Q: The target is a Bacteroidota protein with a mannosyl-glycoprotein endo-beta-N-acetylglucosamidase-like domain, and the binder is a nanobody.

Target: MKKIVFALLLLVFNQSVQSQQSNKPKLQAMYDAIKAAGILHPDFVMAQCIQETGWLSCKKCCLRYHNLFGFYIKGNKCKKFESDEECIAYYKTWQDKRYTKWRKKHPKADYYHFLKSVGYATGDKYTAELKPKVAWVRKNLKL

Starting nanobody: DVQLQASGGGSVQAGGSLRLSCVASQNVDRFLLTGWYRQVPGSQRERVALIFAGSPKYAGSVEGRFTISRDNAKNSIYLQMNNLKPEDSAVYYCRAYTDDDYWGQGTQVTVSS

The predicted pose of the binder on its target:
């Protein structure tokens, strides 16, 4: 029983690490596109992308619709985008409309607090998962 | 809202050139994504060229022959089409995107053999 649980944990960990390494050029290109769009807090936004898409590798998520950040519409349906560029442009516009006014009212709060305020981070589990991904982006992707 | 007016289409012989123009009612530099699409009757509208965050990208079928550009002072987006082929014949639509979709009315391009 303990060996079976250990083997399952090693397999899951090994697949996660392998996805990070094999996708690093795609992850870097995505980070570069987020930065080129002028998106504020691009390290946090890249971490959202990683979280929502499983390191750009998930098969059964909104990524199949170029939905990089988990935008949902009525009926809990993925918002569909024609391309990654369209989704990034949508995020920039959403950020400009929502974050600019919010940060004037919360000048000392970080971007994570903003994400909580708009419903992205609705629990401690999301926070616990996002923070390591922000750290990973800062350590592993070039500015 | 944003109004887009497309023009510059026409009839040319194969190997010829055309320059499409799209005038926007607002400053075009506010749009991260601007581009040109084309549609043949009975087919889906397809992407031809776009500018995303200042960088142009092209469909493989037009790369090297078409050049997208924009002039922020004139609120305009252009498509220079060189070495035209009969398969380039279509209605060409300009597009500007933020969180809403804005489309021009289209301009016909017809390339004869």
């Amino acid at each position: 029983m303990k060996k079976i649980v250990f083997a399952l944990l090693l397999l899951v960990f090994n697949q996660s690490v392998q996805s990070q390494q094999s996708n690093k050029p795609k992850l870097q290109a995505m980070y570069d596109a987020i930065k080129a769009a002028g998106i504020l807090h691009p390290d946090f936004v890249m971490a959202q992308c990683i979280q929502e898409t499983g390191w750009l590798s998930c098969k059964k998520c909104c990524l199949r619709y170029h939905n990089l950040f988990g935008f949902y519409i009525k009926g809990n349906k993925c918002k569909k985008f024609e391309s990654d560029e369209e989704c990034i442009a949508y995020y920039k516009t959403w950020q400009d409309k929502r974050y600019t006014k919010w940060r004037k009212k919360h000048p000392k709060a970080d971007y994570y607090h903003f994400l909580k305020s708009v419903g992205y981070a609705t629990g401690d589990k999301y926070t616990a998962e996002l923070k390591p991904k922000v750290a990973w982006v800062r350590k592993n992707l070039k500015l | 809202d944003v109004q887009l007016q497309a023009s510059g289409g026409g009839s040319v012989q194969a190997g010829g050139s055309l320059r499409l123009s799209c005038v926007a009612s607002q400053n075009v530099d506010r749009f991260l994504l601007t581009g040109w699409y084309r549609q043949v009757p009975g087919s889906q509208r397809e992407r031809v060229a776009l500018i995303f965050a200042g960088s142009p990208k092209y469909a493989g079928s037009v790369e090297g022959r078409f050049t997208i550009s924009r002039d922020n002072a004139k609120n305009s987006i252009y498509l220079q089409m060189n070495n035209l082929k009969p398969e380039d014949s279509a209605v060409y639509y300009c597009r500007a995107y933020t969180d809403d979709d804005y489309w021009g009315q289209g301009t016909q391009v017809t390339v004869s053999s």

Where do they meet?

A: Mainly along the target helix spanning E85 to K97, plus the preceding loop around E82 and a second helix bearing A36 and A37. Numbering is sequential along each chain, with no antibody scheme. All structures and binding changes here are predicted, not measured.

Q: Would L to M at position 50 make the binder better?

A: Probably, yes. In CDR2, L50 has no lasting contact, whereas methionine rests against target E85. Its longer, flexible chain presumably reaches farther. This variant becomes the baseline, on which new substitutions are made and judged.

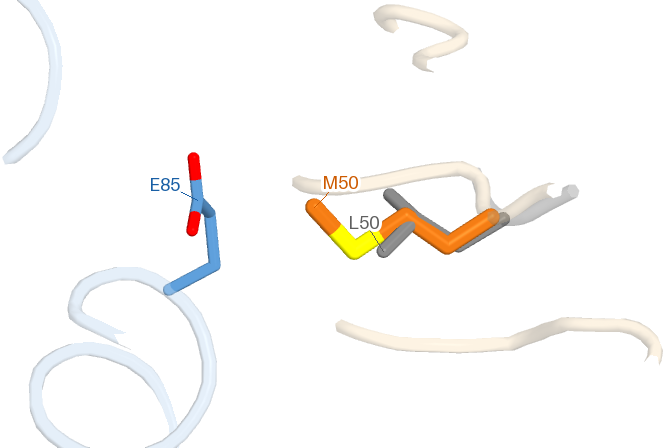
L to M at position 50 beside target E85, with the old side chain gray, the new orange and target residues blue. Here and below, any dashes link polar atoms that lie close in one sampled model; only those that persist from model to model count as bonds in the text.

Q: I'm worried D to A at position 29 with T to D at position 98 might wreck binding. Should I be?

A: No, predicted binding improves, and both join the baseline. Position 29, in CDR1, makes no consistent contact either way. In CDR3, D98 keeps threonine's contact with target T93 and adds a hydrogen bond between its backbone and that of target Y90. That may steady the loop, but neither substitution can be credited alone.

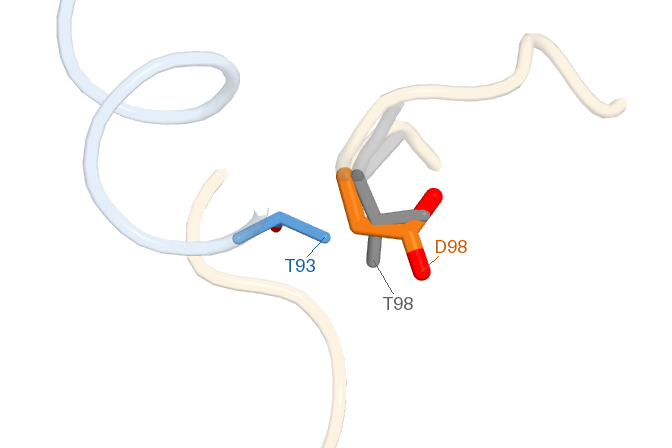
T to D at position 98, with target T93.

Q: After T to L at position 34 and G to T at position 54, how well does it bind?

A: Probably less well, so the baseline stays. Neither position engages the target before or after. Binder D98 gains a backbone hydrogen bond to target T93, but binder A53 leaves target A36, and the baseline's salt bridge from framework R47 to target E82 disappears. Added bulk may shift CDR1 or CDR2.

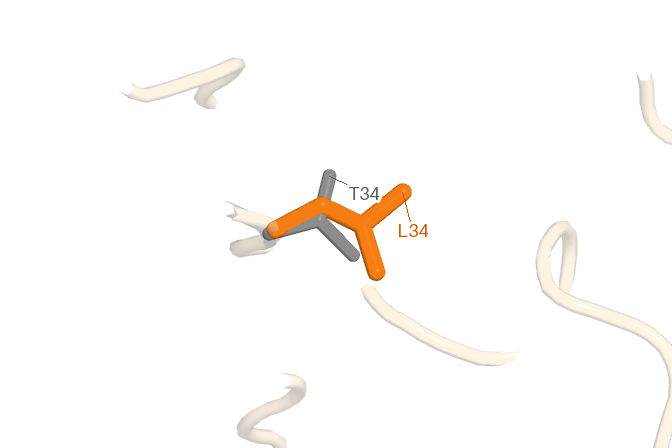
T to L at position 34, with no target residue close enough to draw.

Q: Does the variant with R to T at position 95 and D to N at position 99 hold on more tightly?

A: Seemingly not; its predicted grip loosens greatly, and it is dropped. In CDR3, short, neutral threonine loses arginine's salt bridges to target E82 and E86. N99 still touches target Y90 and T93 but lacks the charge to pair with target K97. Binder Y37 and R47 also release target E82. Lost charge pairing is the likely cause.

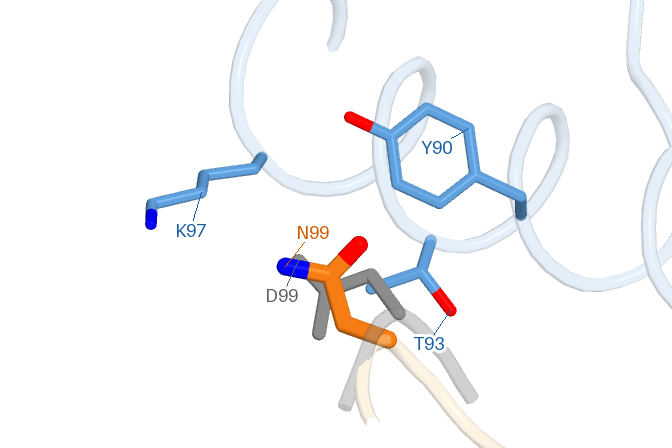
D to N at position 99, with target Y90, T93 and K97.

Q: Would M to Y at position 50 with D to Y at position 98 improve it?

A: Probably not; it looks far worse, and neither is kept. Y50 adds a hydrogen bond to its contact with target E85. Y98 stays against target T93, its backbone bond moving there from target Y90. However, binder R47 and K57 lose their salt bridges to target E82 and E85, and binder D99 leaves target Y90. The rings may displace their neighbours.

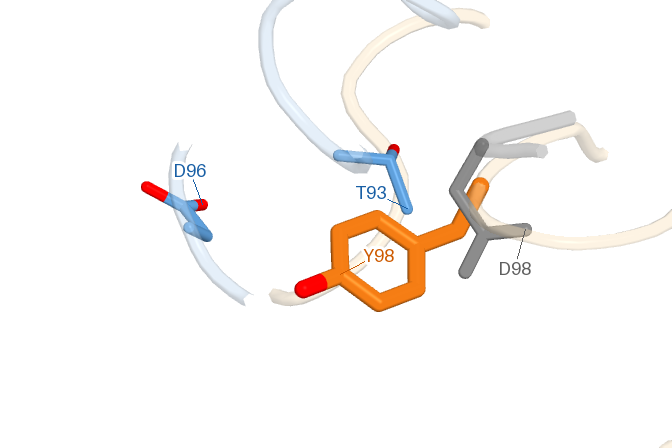
D to Y at position 98, with target T93 and D96.

Q: Should I worry about L to S at position 32 with L to W at position 33?

A: Yes, binding is predicted to worsen sharply, so both leucines stay. In CDR1, L32 nestles among target A37, A89 and K92, while L33 lies against target E85 and E86. The variant cannot be placed reliably, so its contacts are unknown. Serine may give up nonpolar packing, and tryptophan may crowd the helix.

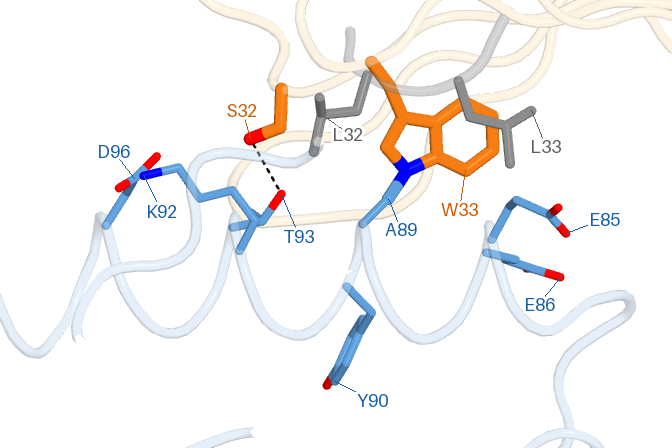
L to S at position 32 and L to W at position 33, with target E85, E86, A89, Y90, K92, T93 and D96.

Q: After V to L at position 28 and D to S at position 101, how well does it bind?

A: Probably better than before, and both enter the baseline. Neither position, in CDR1 and CDR3 respectively, contacts the target steadily in either form, though binder D98 gains a backbone hydrogen bond to target T93. Loop shape or reduced negative charge facing an acidic site could matter; the contacts don't settle it.

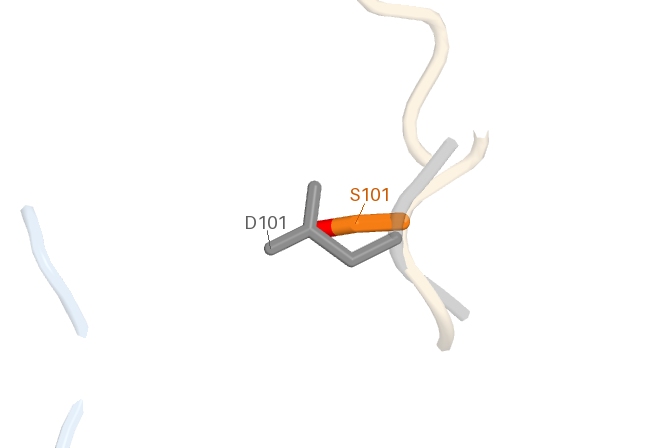
D to S at position 101, with no target residue near enough to show.

Q: Does the variant with Y to T at position 97 grip more tightly?

A: Seemingly not; its modelled hold is much weaker, so tyrosine stays. This CDR3 ring lies against target E86 and A89, which threonine only grazes, and binder D98 loses its backbone bond to target T93. The ring's broad surface appears to matter.

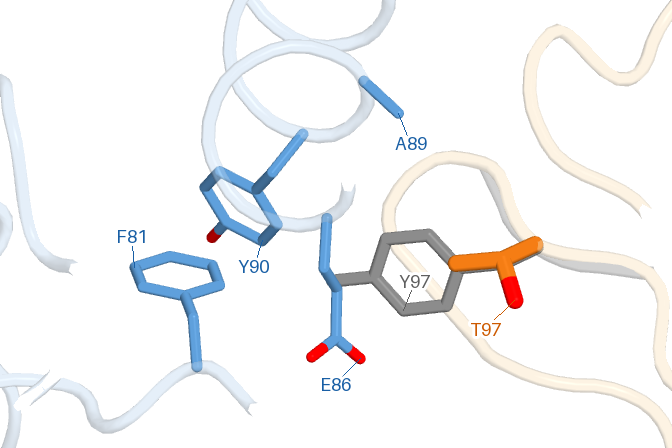
Y to T at position 97, with target F81, E86, A89 and Y90.

Q: Would L to W at position 32 make the binder better?

A: Probably not; it looks much worse, and is discarded. Tryptophan still meets target A37 and K92 but loses A89, while binder L33 comes away from target E85. The ring is probably too large to settle where leucine fits.

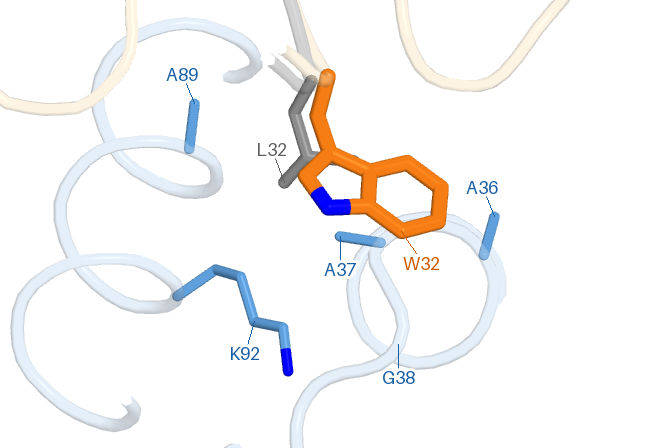
L to W at position 32, with target A36, A37, G38, A89 and K92.

Q: I'm worried about F to I at position 52 with Y to W at position 97. Should I be?

A: Yes, predicted binding falls steeply, and the baseline stands. F52, in CDR2, covers target E85 and I88, and binder Y97 covers target E86 and A89. No trustworthy arrangement emerges for the variant. Shrinking one side chain and enlarging the other may spoil the fit, but their effects can't be separated.

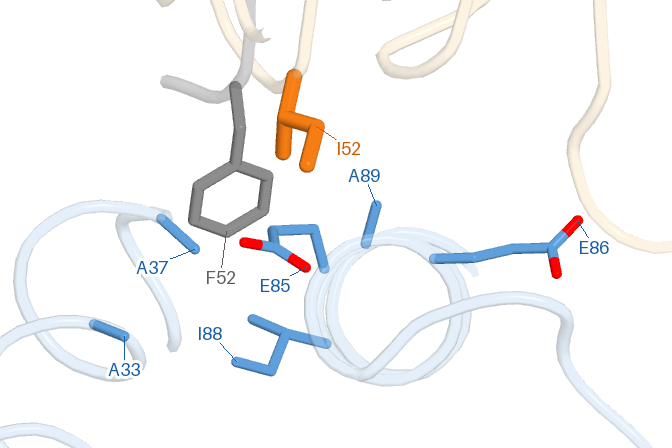
F to I at position 52, with target A33, A37, E85, E86, I88 and A89.

Q: After D to R at position 98, how well does it bind?

A: Probably about as well as before, so aspartate remains. Arginine keeps the packing and backbone bond with target T93 but loses the bond to target Y90. Apparently neither that bond nor a negative charge is essential here.

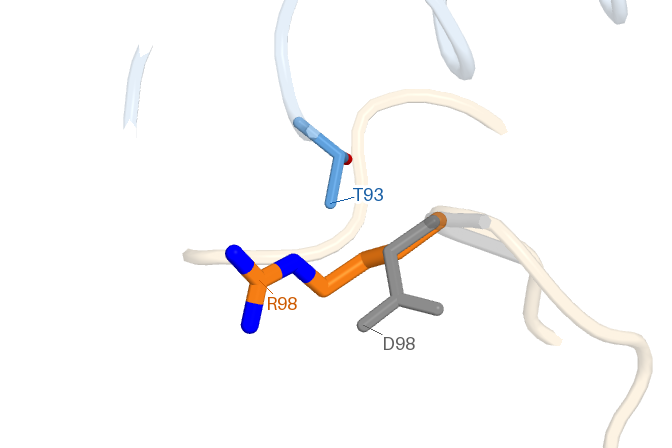
D to R at position 98, with target T93.

Q: Does the variant with L to H at position 33 and M to R at position 50 hold on more tightly?

A: Seemingly not; its predicted grip is far looser, and it is set aside. Both original side chains lean on target E85, and L33 also on target E86. Arginine might seem suited to these acids, yet the variant finds no dependable placement. This patch may prefer nonpolar contact with the glutamates' carbon chains.

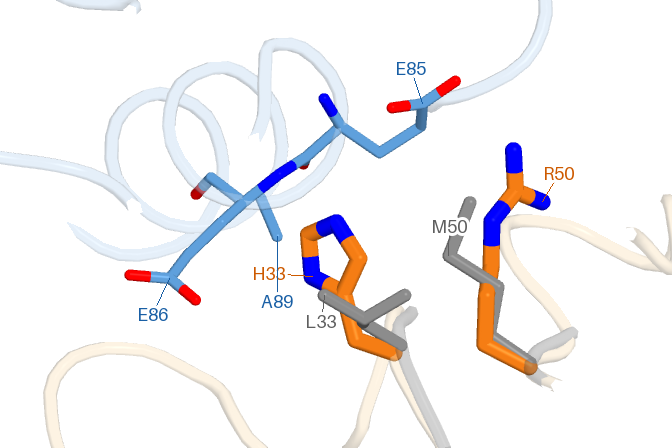
L to H at position 33 and M to R at position 50, laid onto the baseline's pose, with target E85, E86 and A89.

Q: Would A to V at position 53 make it better?

A: Probably not; it looks unchanged, so alanine stays. Either CDR2 residue touches target A36. Binder Y97 gains contact with target Y90, without evident benefit. There seems to be room for a slightly larger nonpolar group.

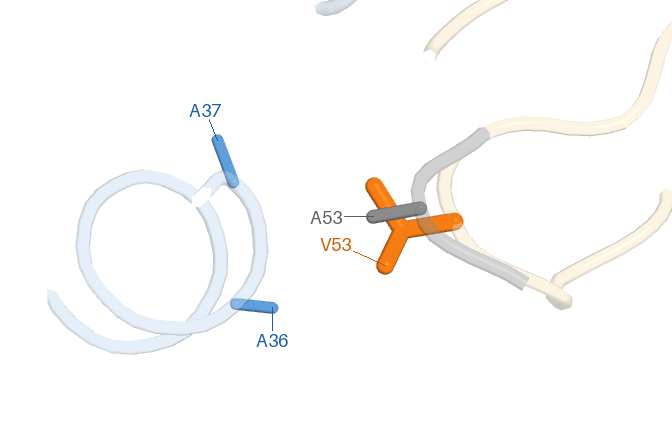
A to V at position 53, with target A36 and A37.

Q: Might T to P at position 34 with D to T at position 98 wreck binding?

A: Yes, it is predicted to be far weaker, and neither is adopted. Position 34 still makes no lasting contact. T98 keeps the backbone bond to target T93 but loses the packing there and the bond to target Y90. Binder L33 gains target A89, while binder L32 loses target A37 and binder K57 its salt bridge to target E85. Since the starting design tolerates T98, proline distorting CDR1 is plausible, though unproven.

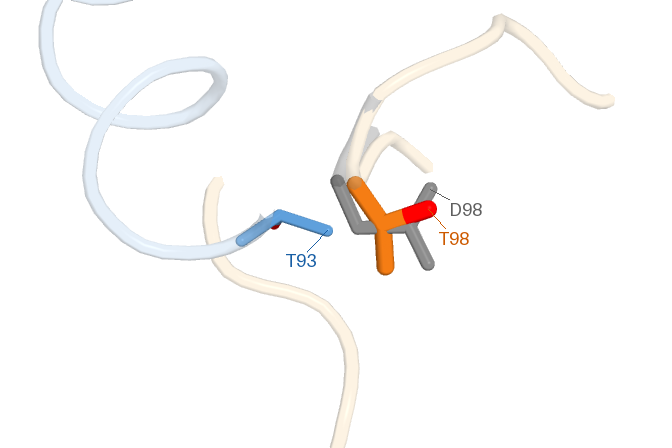
D to T at position 98, with target T93.

Q: After L to F at position 33 and Y to L at position 97, how well does it bind?

A: Probably far less well, so the baseline holds. F33 keeps leucine's contacts with target E85 and E86, but L97 retains only target E86, losing A89. Binder D98 loses its backbone bond to target T93. New hydrogen bonds from binder Y37 and R47 to target E86 and S83, and packing of binder D99 against target K97, don't compensate. Losing the tyrosine ring may again be costly.

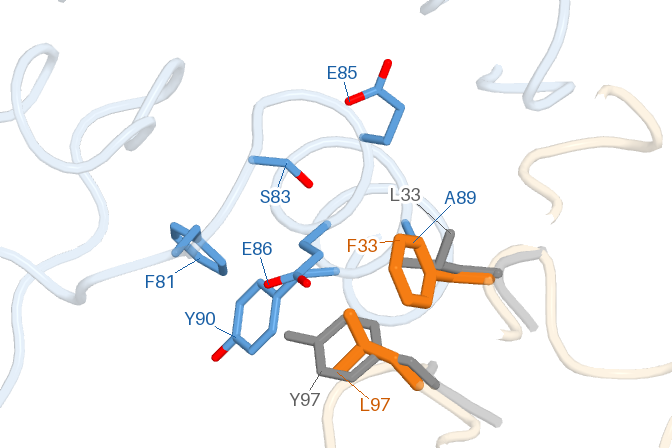
L to F at position 33 and Y to L at position 97, with target F81, S83, E85, E86, A89 and Y90.

Q: Which design comes out best overall?

A: The baseline carrying L28, A29, M50, D98 and S101. It is predicted to bind far better than the start, with a confidently modelled interface.

Final sequence: DVQLQASGGGSVQAGGSLRLSCVASQNLARFLLTGWYRQVPGSQRERVAMIFAGSPKYAGSVEGRFTISRDNAKNSIYLQMNNLKPEDSAVYYCRAYDDDSYWGQGTQVTVSS

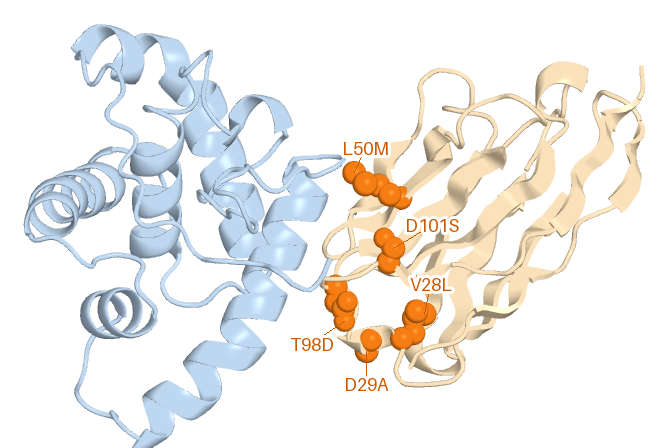
The final complex, with the target pale blue, the binder pale orange and substituted side chains as orange spheres.

Q: What does this target want from a binder?

A: The predictions favor closely fitted packing along its helix: leucine at binder positions 32 and 33, methionine at 50, and the rings of F52 and Y97. Single substitutions support L32, M50 and Y97 most directly. Around these, they favor complementary charges, with binder R47, K57 and R95 meeting target E82, E85 and E86, and binder D99 meeting target K97.

Binder position 53 accepts alanine or valine, and 98 aspartate or arginine. The predictions argue against tryptophan at 32, a small residue at 97, neutralizing 95 and 99 together, or pairing tyrosines at 50 and 98. Position 34 also deserves caution, since both variants that alter it fare worse despite its lack of steady target contact.